Binder Design Against a Calcium-Binding Protein

A tyrosine flanked by threonines and acidic residues marks one helix of the target, a calcium-binding protein. A 91-residue minibinder is modelled against this helix and the neighbouring strands and loops. All structures and binding effects here are computed predictions, so they may be mistaken.

Target: MVEEAIVDCYNESEQVTGLYTMIEDNLAVPFETTVLGVPVTVVRVQLTLRDEIVAVCRRAGTRQTVPLLDLPLPSPPPAGSEWIAAYHHWRRGG

Starting binder: SLKGYSMRIFFKLQIFDKNGNLVEEVLLKVLVDKNNNFVAYAYEDGEKKPYKLSKEAEEKIKKQVKKIVERAKKSKRKHLYRGKPIKVKAQ

This is the structural model for those sequences.
Amino acid sequence: MVEEAIVDCYNESEQVTGLYTMIEDNLAVPFETTVLGVPVTVVRVQLTLRDEIVAVCRRAGTRQTVPLLDLPLPSPPPAGSEWIAAYHHWRRGG
Amino acid sequence: SLKGYSMRIFFKLQIFDKNGNLVEEVLLKVLVDKNNNFVAYAYEDGEKKPYKLSKEAEEKIKKQVKKIVERAKKSKRKHLYRGKPIKVKAQ
């Protein structure tokens, strides 16, 4: 899974771009979750200028970003969430 | 999604004033069709919006697109590319 996302990549920027693209293509959005006790709707993922993947969330009529690695997943998780797990694994040095 | 496009390429666009100061920096998502024509998007306030490229940025992106398309023909990765930063002067 991680290997598939990072094939033929030369640097970490290309690697995270690959992981982002797999998440963008496969993660079923929107979905609901709870962040620090607050219900939010995850509407998409976004790659930042700092090469971090963030969840774009709607909360009480506003949009906020949450680092994807910090986003709690609902039970059952949305389809495609295995790619979020791949991103966790890649971040840990896997 | 890639409806009508053959690949996506991400670029960091950096815009400098005439004194060499960085005045704008944006991460572009560039969608490329089969003829190597492309459109660019950026995020503003968390929403994806079309991004108007300067002529200089467009020409520099065009050169990288051509190289990346050729790289992609030799790779199992068809849609997962990141270009080198694009550096341009403000108009």

Every swap is made in the binder, and each mutant is built from and compared with the current lead, initially the starting design.

1. Q: Glu25 lies against target Leu49, and loop residue Gly46 makes a backbone hydrogen bond to target Arg44. What follows from Glu25 to Leu with Gly46 to Pro? A: The mutant is predicted to bind far worse. Leu25 keeps the contact, but Pro46 only grazes Arg44. Proline restricts the backbone and lacks an amide hydrogen, which may matter, though either swap could be responsible.

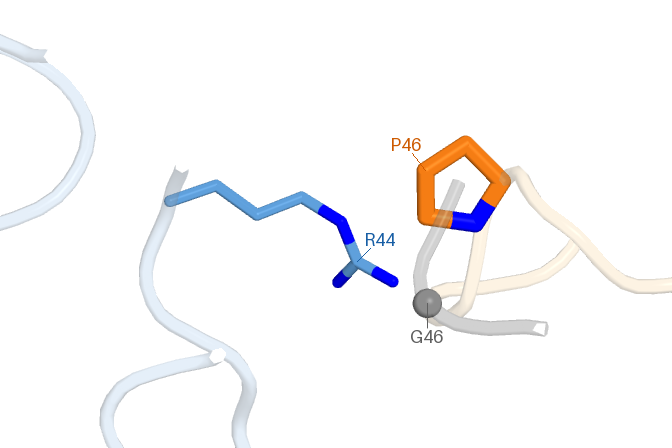
Gly46 to Pro near target Arg44, with the old binder overlaid on the new pose, the old side chain gray, the new orange and target residues blue. These views use one predicted model apiece and draw its polar contacts as dashes; the text goes by what most predictions agree on, which may be fewer bonds.

2. Q: Phe10 rests on target Thr17 and Tyr20, and Leu27 on target Leu47 and Leu49. How do Phe10 to Tyr and Leu27 to His fare? A: The pair ranks far lower, and the model cannot place the binder reliably. Both swaps add polar atoms to largely greasy contacts, a plausible cost.

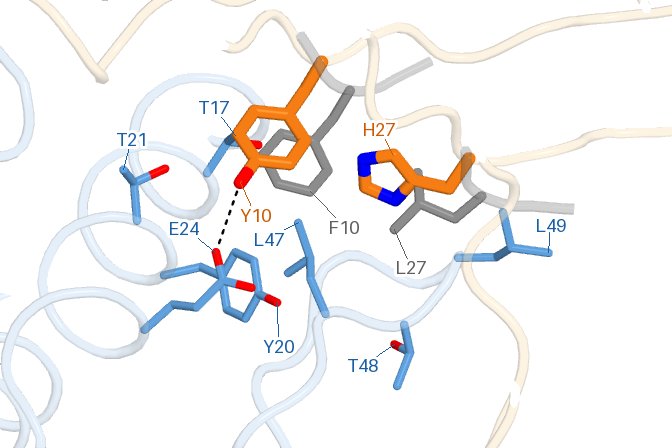
Phe10 to Tyr and Leu27 to His near target Thr17, Tyr20, Leu47 and Leu49.

3. Q: Lys48 has no consistent target contact, while Arg82 touches target Ser13, Glu14 and Thr17 and forms a salt bridge with Asp51. What about Lys48 to Leu with Arg82 to Glu? A: Binding is predicted to diminish. Leu48 stays uninvolved. Glu82 hydrogen-bonds to Ser13 and Thr17 but brings negative charge near Asp51, probably a liability even though binder Lys12 takes over the bridge.

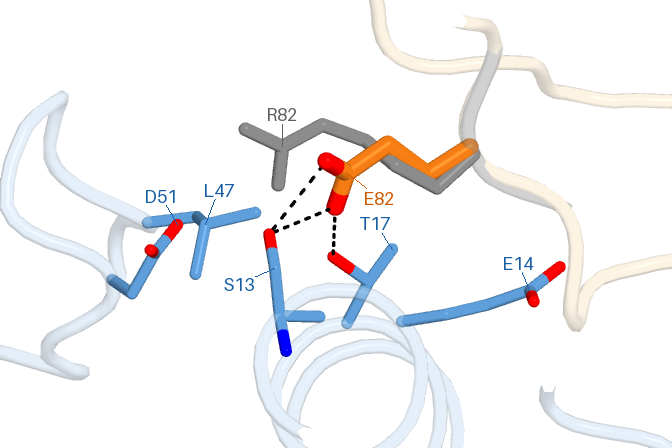
Arg82 to Glu near target Ser13, Glu14, Thr17 and Asp51.

4. Q: Val65, in the binder's helix, makes no lasting target contact, and Leu80 leans on target Thr21. What do Val65 to Ile and Leu80 to Tyr do? A: This mutant is predicted to bind better and becomes the current lead. Ile65 still has no regular partner. Tyr80 covers target Thr17, Gly18 and Thr21 and hydrogen-bonds to the Ala5 backbone, while binder Arg77 gains a salt bridge to target Glu14. The wider coverage may help, although neither swap is tested alone.

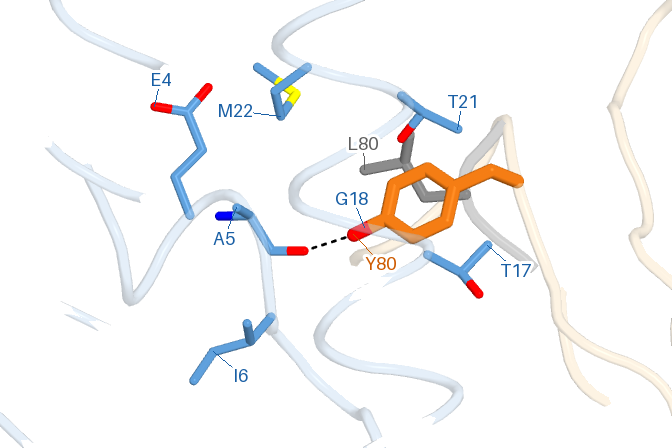
Leu80 to Tyr near target Ala5, Thr17, Gly18 and Thr21.

5. Q: Lys29 pairs with target Glu24, and Tyr80 spans target Ala5, Thr17, Gly18 and Thr21. How do Lys29 to Arg and Tyr80 to Ser compare? A: They rank higher, and both join Ile65 in the current lead. Arg29 keeps the salt bridge and adds a hydrogen bond to target Tyr20, as its branched, donor-rich tip allows. Ser80 hydrogen-bonds to Thr21, and binder Arg77 and His79 gain bonds to the target backbone. Either swap, or both, could supply the gain.

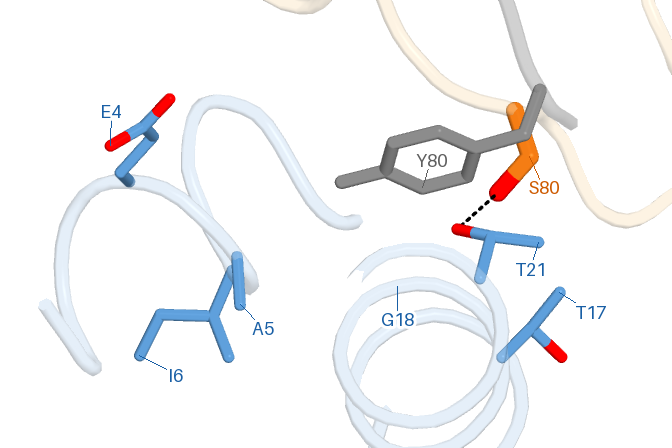
Tyr80 to Ser near target Ala5, Thr17, Gly18 and Thr21.

6. Q: Glu25 still meets target Leu49, and Gly46 bonds to target Arg44. What happens with Glu25 to Leu and Gly46 to Gln? A: By the model, the mutant is far less likely to bind. Both contacts survive and the binder's Gln46 reaches target Thr65, but the binder shifts and loses bonds to target Asp8. Proline's peculiarities cannot explain this result; losing glycine's flexibility or Glu25 would fit both this mutant and the first.

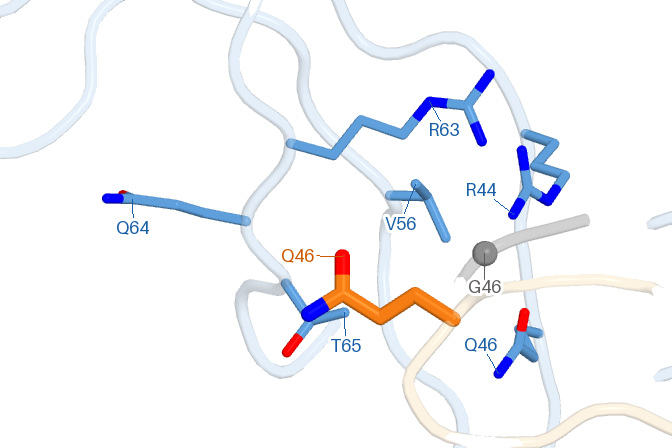
Gly46 to Gln near target Arg44 and Thr65.

7. Q: Arg8 bridges to target Glu24 and Asp25, and Phe10 covers target Thr17, Tyr20 and Thr21. What comes of Arg8 to Trp with Phe10 to Lys? A: The ranking is far lower, with no dependable binding arrangement. Removing a charge that complements two acids while burying one where a ring sat is a likely explanation.

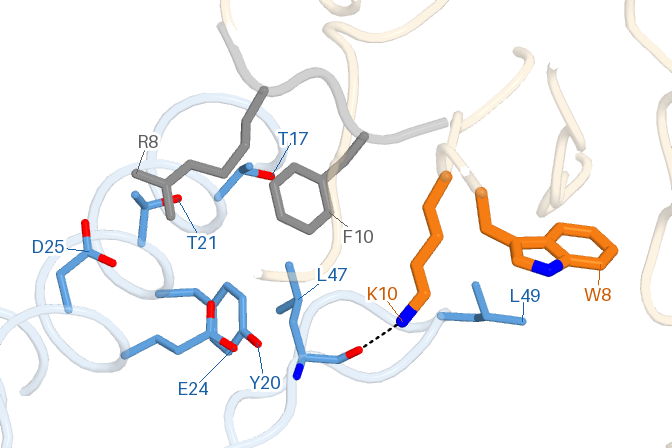
Arg8 to Trp and Phe10 to Lys near target Tyr20, Glu24 and Asp25.

8. Q: Asp45 skims target Arg63, while Arg82 engages target Ser13, Glu14, Thr17 and Asp51. What is the effect of Asp45 to Tyr and Arg82 to Ala? A: Predicted binding diminishes sharply. Tyr45 hardly reaches target Gln46, Ala82 touches only Thr17, and the binder moves. Alanine offers neither charge nor side-chain hydrogen bonds, so the loop may have lost an anchor.

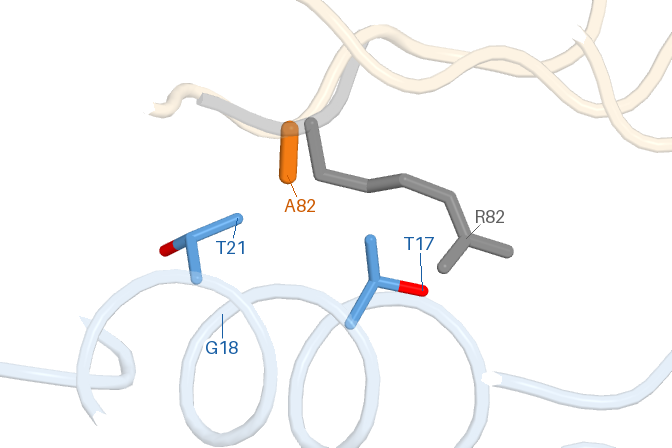
Arg82 to Ala near target Thr17, Gly18 and Thr21, with the old binder overlaid on the new pose.

9. Q: Val26 brushes target Leu49, and Ser80 hydrogen-bonds to target Thr21. How does the model judge Val26 to Tyr with Ser80 to Tyr? A: It predicts worse binding. Tyr26 stays marginal. Tyr80 regains its bond to the target Ala5 backbone, but binder Arg77 loses bonds there and at Glu14, and Arg29 lets go of target Tyr20. Tyrosine helped form an earlier lead, so its value may depend on context, or Tyr26 may carry the cost.

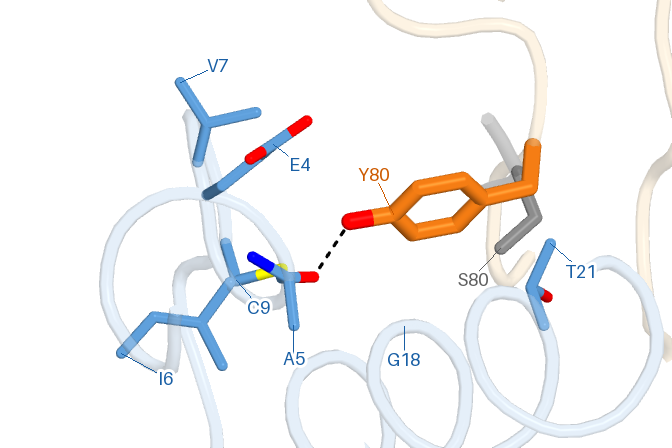
Ser80 to Tyr near target Ala5, Gly18 and Thr21.

10. Q: Leu27 sits on target Leu47, and Ser80 bonds to target Thr21. Where do Leu27 to Ala and Ser80 to Leu rank? A: Far lower. Ala27 touches target Leu49 instead, and Leu80 contacts Thr17 and Thr21, bonding only through backbone. Binder Phe10 slips from Thr17 and Tyr20 toward Leu47, suggesting that shrinking residue 27 may unsettle the neighbouring packing.

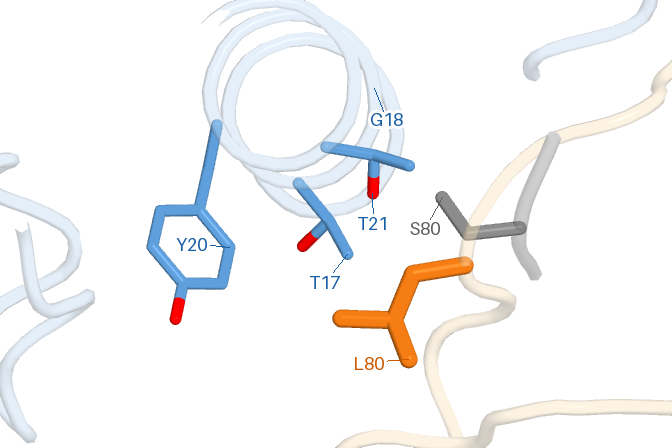
Ser80 to Leu near target Thr17, Tyr20 and Thr21.

11. Q: Val26 is at the fringe of target Leu49, and Arg82 links target Ser13, Glu14, Thr17 and Asp51. What results from Val26 to Ile with Arg82 to Asn? A: The mutant is predicted to bind worse. Ile26 remains peripheral. Asn82 hydrogen-bonds to the target helix but cannot form the Asp51 salt bridge, which passes to binder Lys12. Polarity alone seems an incomplete substitute for a long, positive side chain.

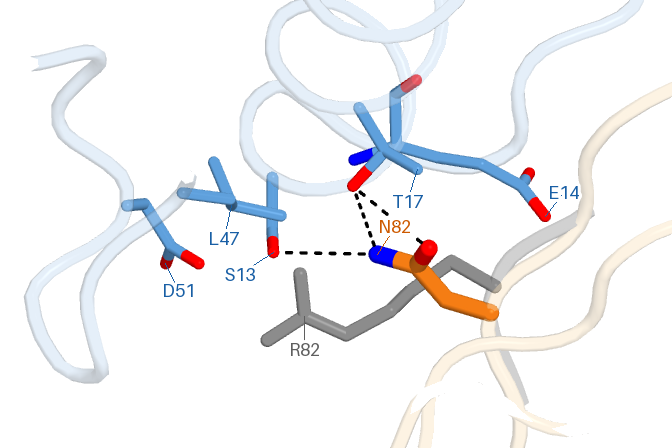
Arg82 to Asn near target Ser13, Glu14, Thr17 and Asp51.

12. Q: Phe10 lies across target Thr17, Tyr20 and Thr21, while Tyr81 just grazes target Glu14 and Thr17. What about Phe10 to Leu and Tyr81 to Phe? A: The model finds binding less likely. Phe81 is equally marginal, and Leu10 keeps Thr17 and Tyr20 but misses Thr21. A smaller hydrophobic group probably covers this surface less well.

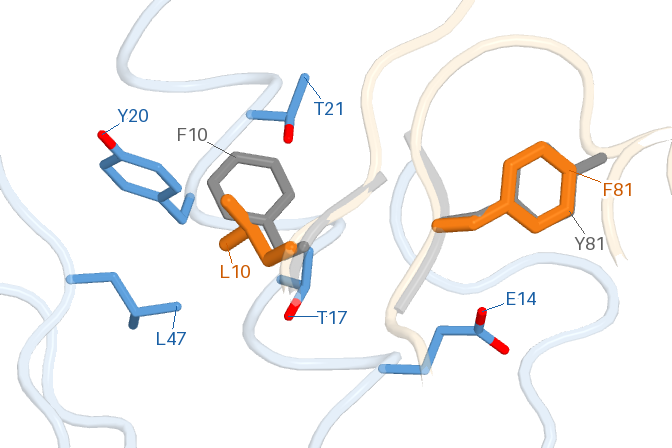
Phe10 to Leu and Tyr81 to Phe near target Glu14, Thr17, Tyr20 and Thr21.

13. Q: Tyr43 contacts target Arg44 and Gln46, and Lys76 makes a backbone bond to target Asp8. How do Tyr43 to Gln and Lys76 to Asn perform? A: They rank about level, and the current lead stays. Asn76 preserves the backbone bond, which needs no particular side chain. Gln43 hydrogen-bonds to target Tyr20 as binder Arg29 releases it, perhaps an even trade.

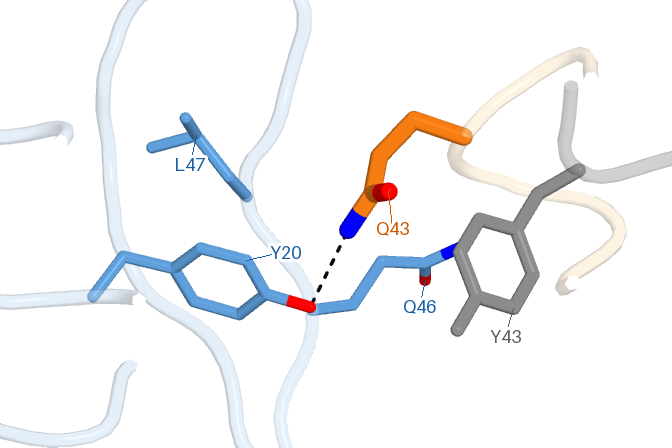
Tyr43 to Gln near target Tyr20 and Gln46, with the old binder overlaid on the new pose.

14. Q: Arg8 pairs with target Glu24 and Asp25, beside Phe10 on target Thr17, Tyr20 and Thr21. What do Arg8 to Gln and Phe10 to Ile bring? A: Much worse predicted binding. Gln8 scarcely meets Thr21 and has no salt bridges, while Ile10 holds only Thr17. Lost charge pairing and reduced packing probably both contribute.

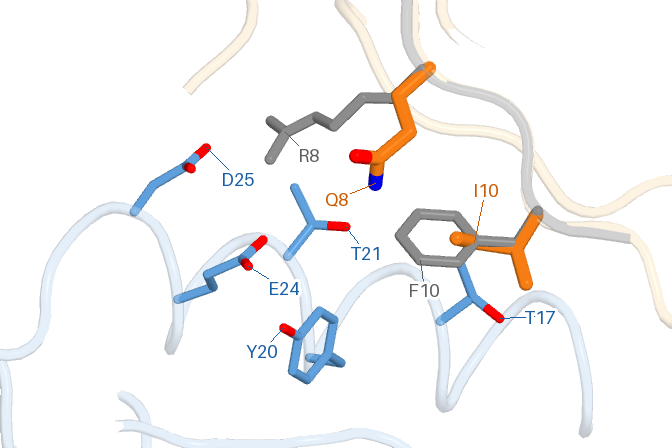
Arg8 to Gln and Phe10 to Ile near target Thr17, Tyr20, Glu24 and Asp25.

15. Q: Glu25 touches target Leu49, and Arg77 hydrogen-bonds to the backbone of target Ala5, Val7 and Glu14. What follows Glu25 to Tyr with Arg77 to Val? A: The mutant ranks far lower, and its placement is uncertain. Valine's side chain cannot donate those bonds, though replacing Glu25 may also hurt.

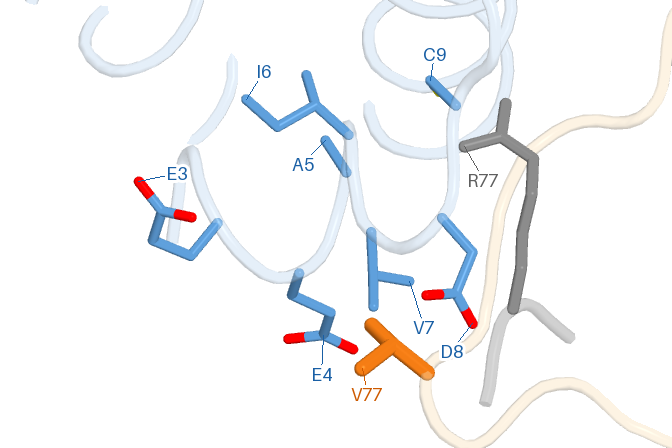
Arg77 to Val near target Ala5 and Val7, with the mutant overlaid on the earlier pose.

16. Q: Phe10 meets target Thr17, Tyr20 and Thr21, and Glu47 has only a glancing contact with target Arg44. How do Phe10 to Met and Glu47 to Met fare? A: They are predicted to diminish binding. Met47 remains marginal, and Met10 keeps only Thr17. A flexible chain appears to fill this spot less well than a flat ring.

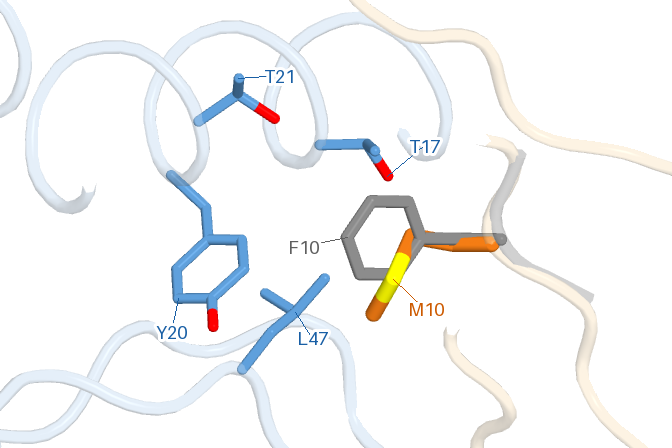
Phe10 to Met near target Thr17, Tyr20 and Thr21.

17. Q: Val26 skims target Leu49, and Leu27 rests on target Leu47. What is the outcome of Val26 to Ala with Leu27 to Met? A: Predicted binding is essentially unchanged, so neither swap is kept. Ala26 makes little contact, while Met27 reaches both target leucines, apparently supplying enough hydrophobic bulk.

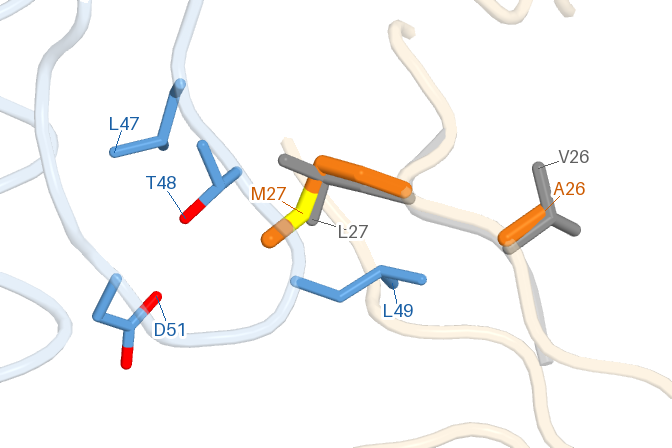
Val26 to Ala and Leu27 to Met near target Leu47 and Leu49.

The best design overall is mutant 5, which differs from the start by Lys29 to Arg, Val65 to Ile and Leu80 to Ser. It is predicted to bind far better than the start, with a confidently modelled interface.

Final binder: SLKGYSMRIFFKLQIFDKNGNLVEEVLLRVLVDKNNNFVAYAYEDGEKKPYKLSKEAEEKIKKQIKKIVERAKKSKRKHSYRGKPIKVKAQ

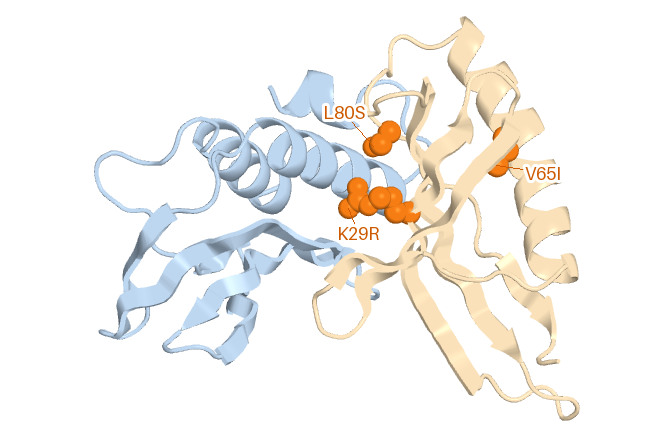
The final complex, with the target pale blue, the binder pale orange and side chains that differ from the start as orange spheres.

Since every mutant combines two swaps, the lessons for single positions are inferences. The predictions favor binder arginines around this acidic site: Arg8 at target Glu24 and Asp25, Arg29 at Glu24 and Tyr20, Arg71 at Glu14, Arg82 at Asp51, and Arg77 along the target backbone. Between them, they favor phenylalanine at binder position 10, over target Thr17, Tyr20 and Thr21, and leucine or methionine at 27, against target Leu47. A small hydrogen-bonding serine at 80 suits target Thr21 in this design, while binder positions 43 and 76 appear more tolerant.

The predictions argue against removing the positive charge at binder positions 8, 77 or 82, replacing Phe10, or making residue 27 small or polar. Binder Glu25 and Gly46 also seem best retained, although their separate contributions remain unresolved.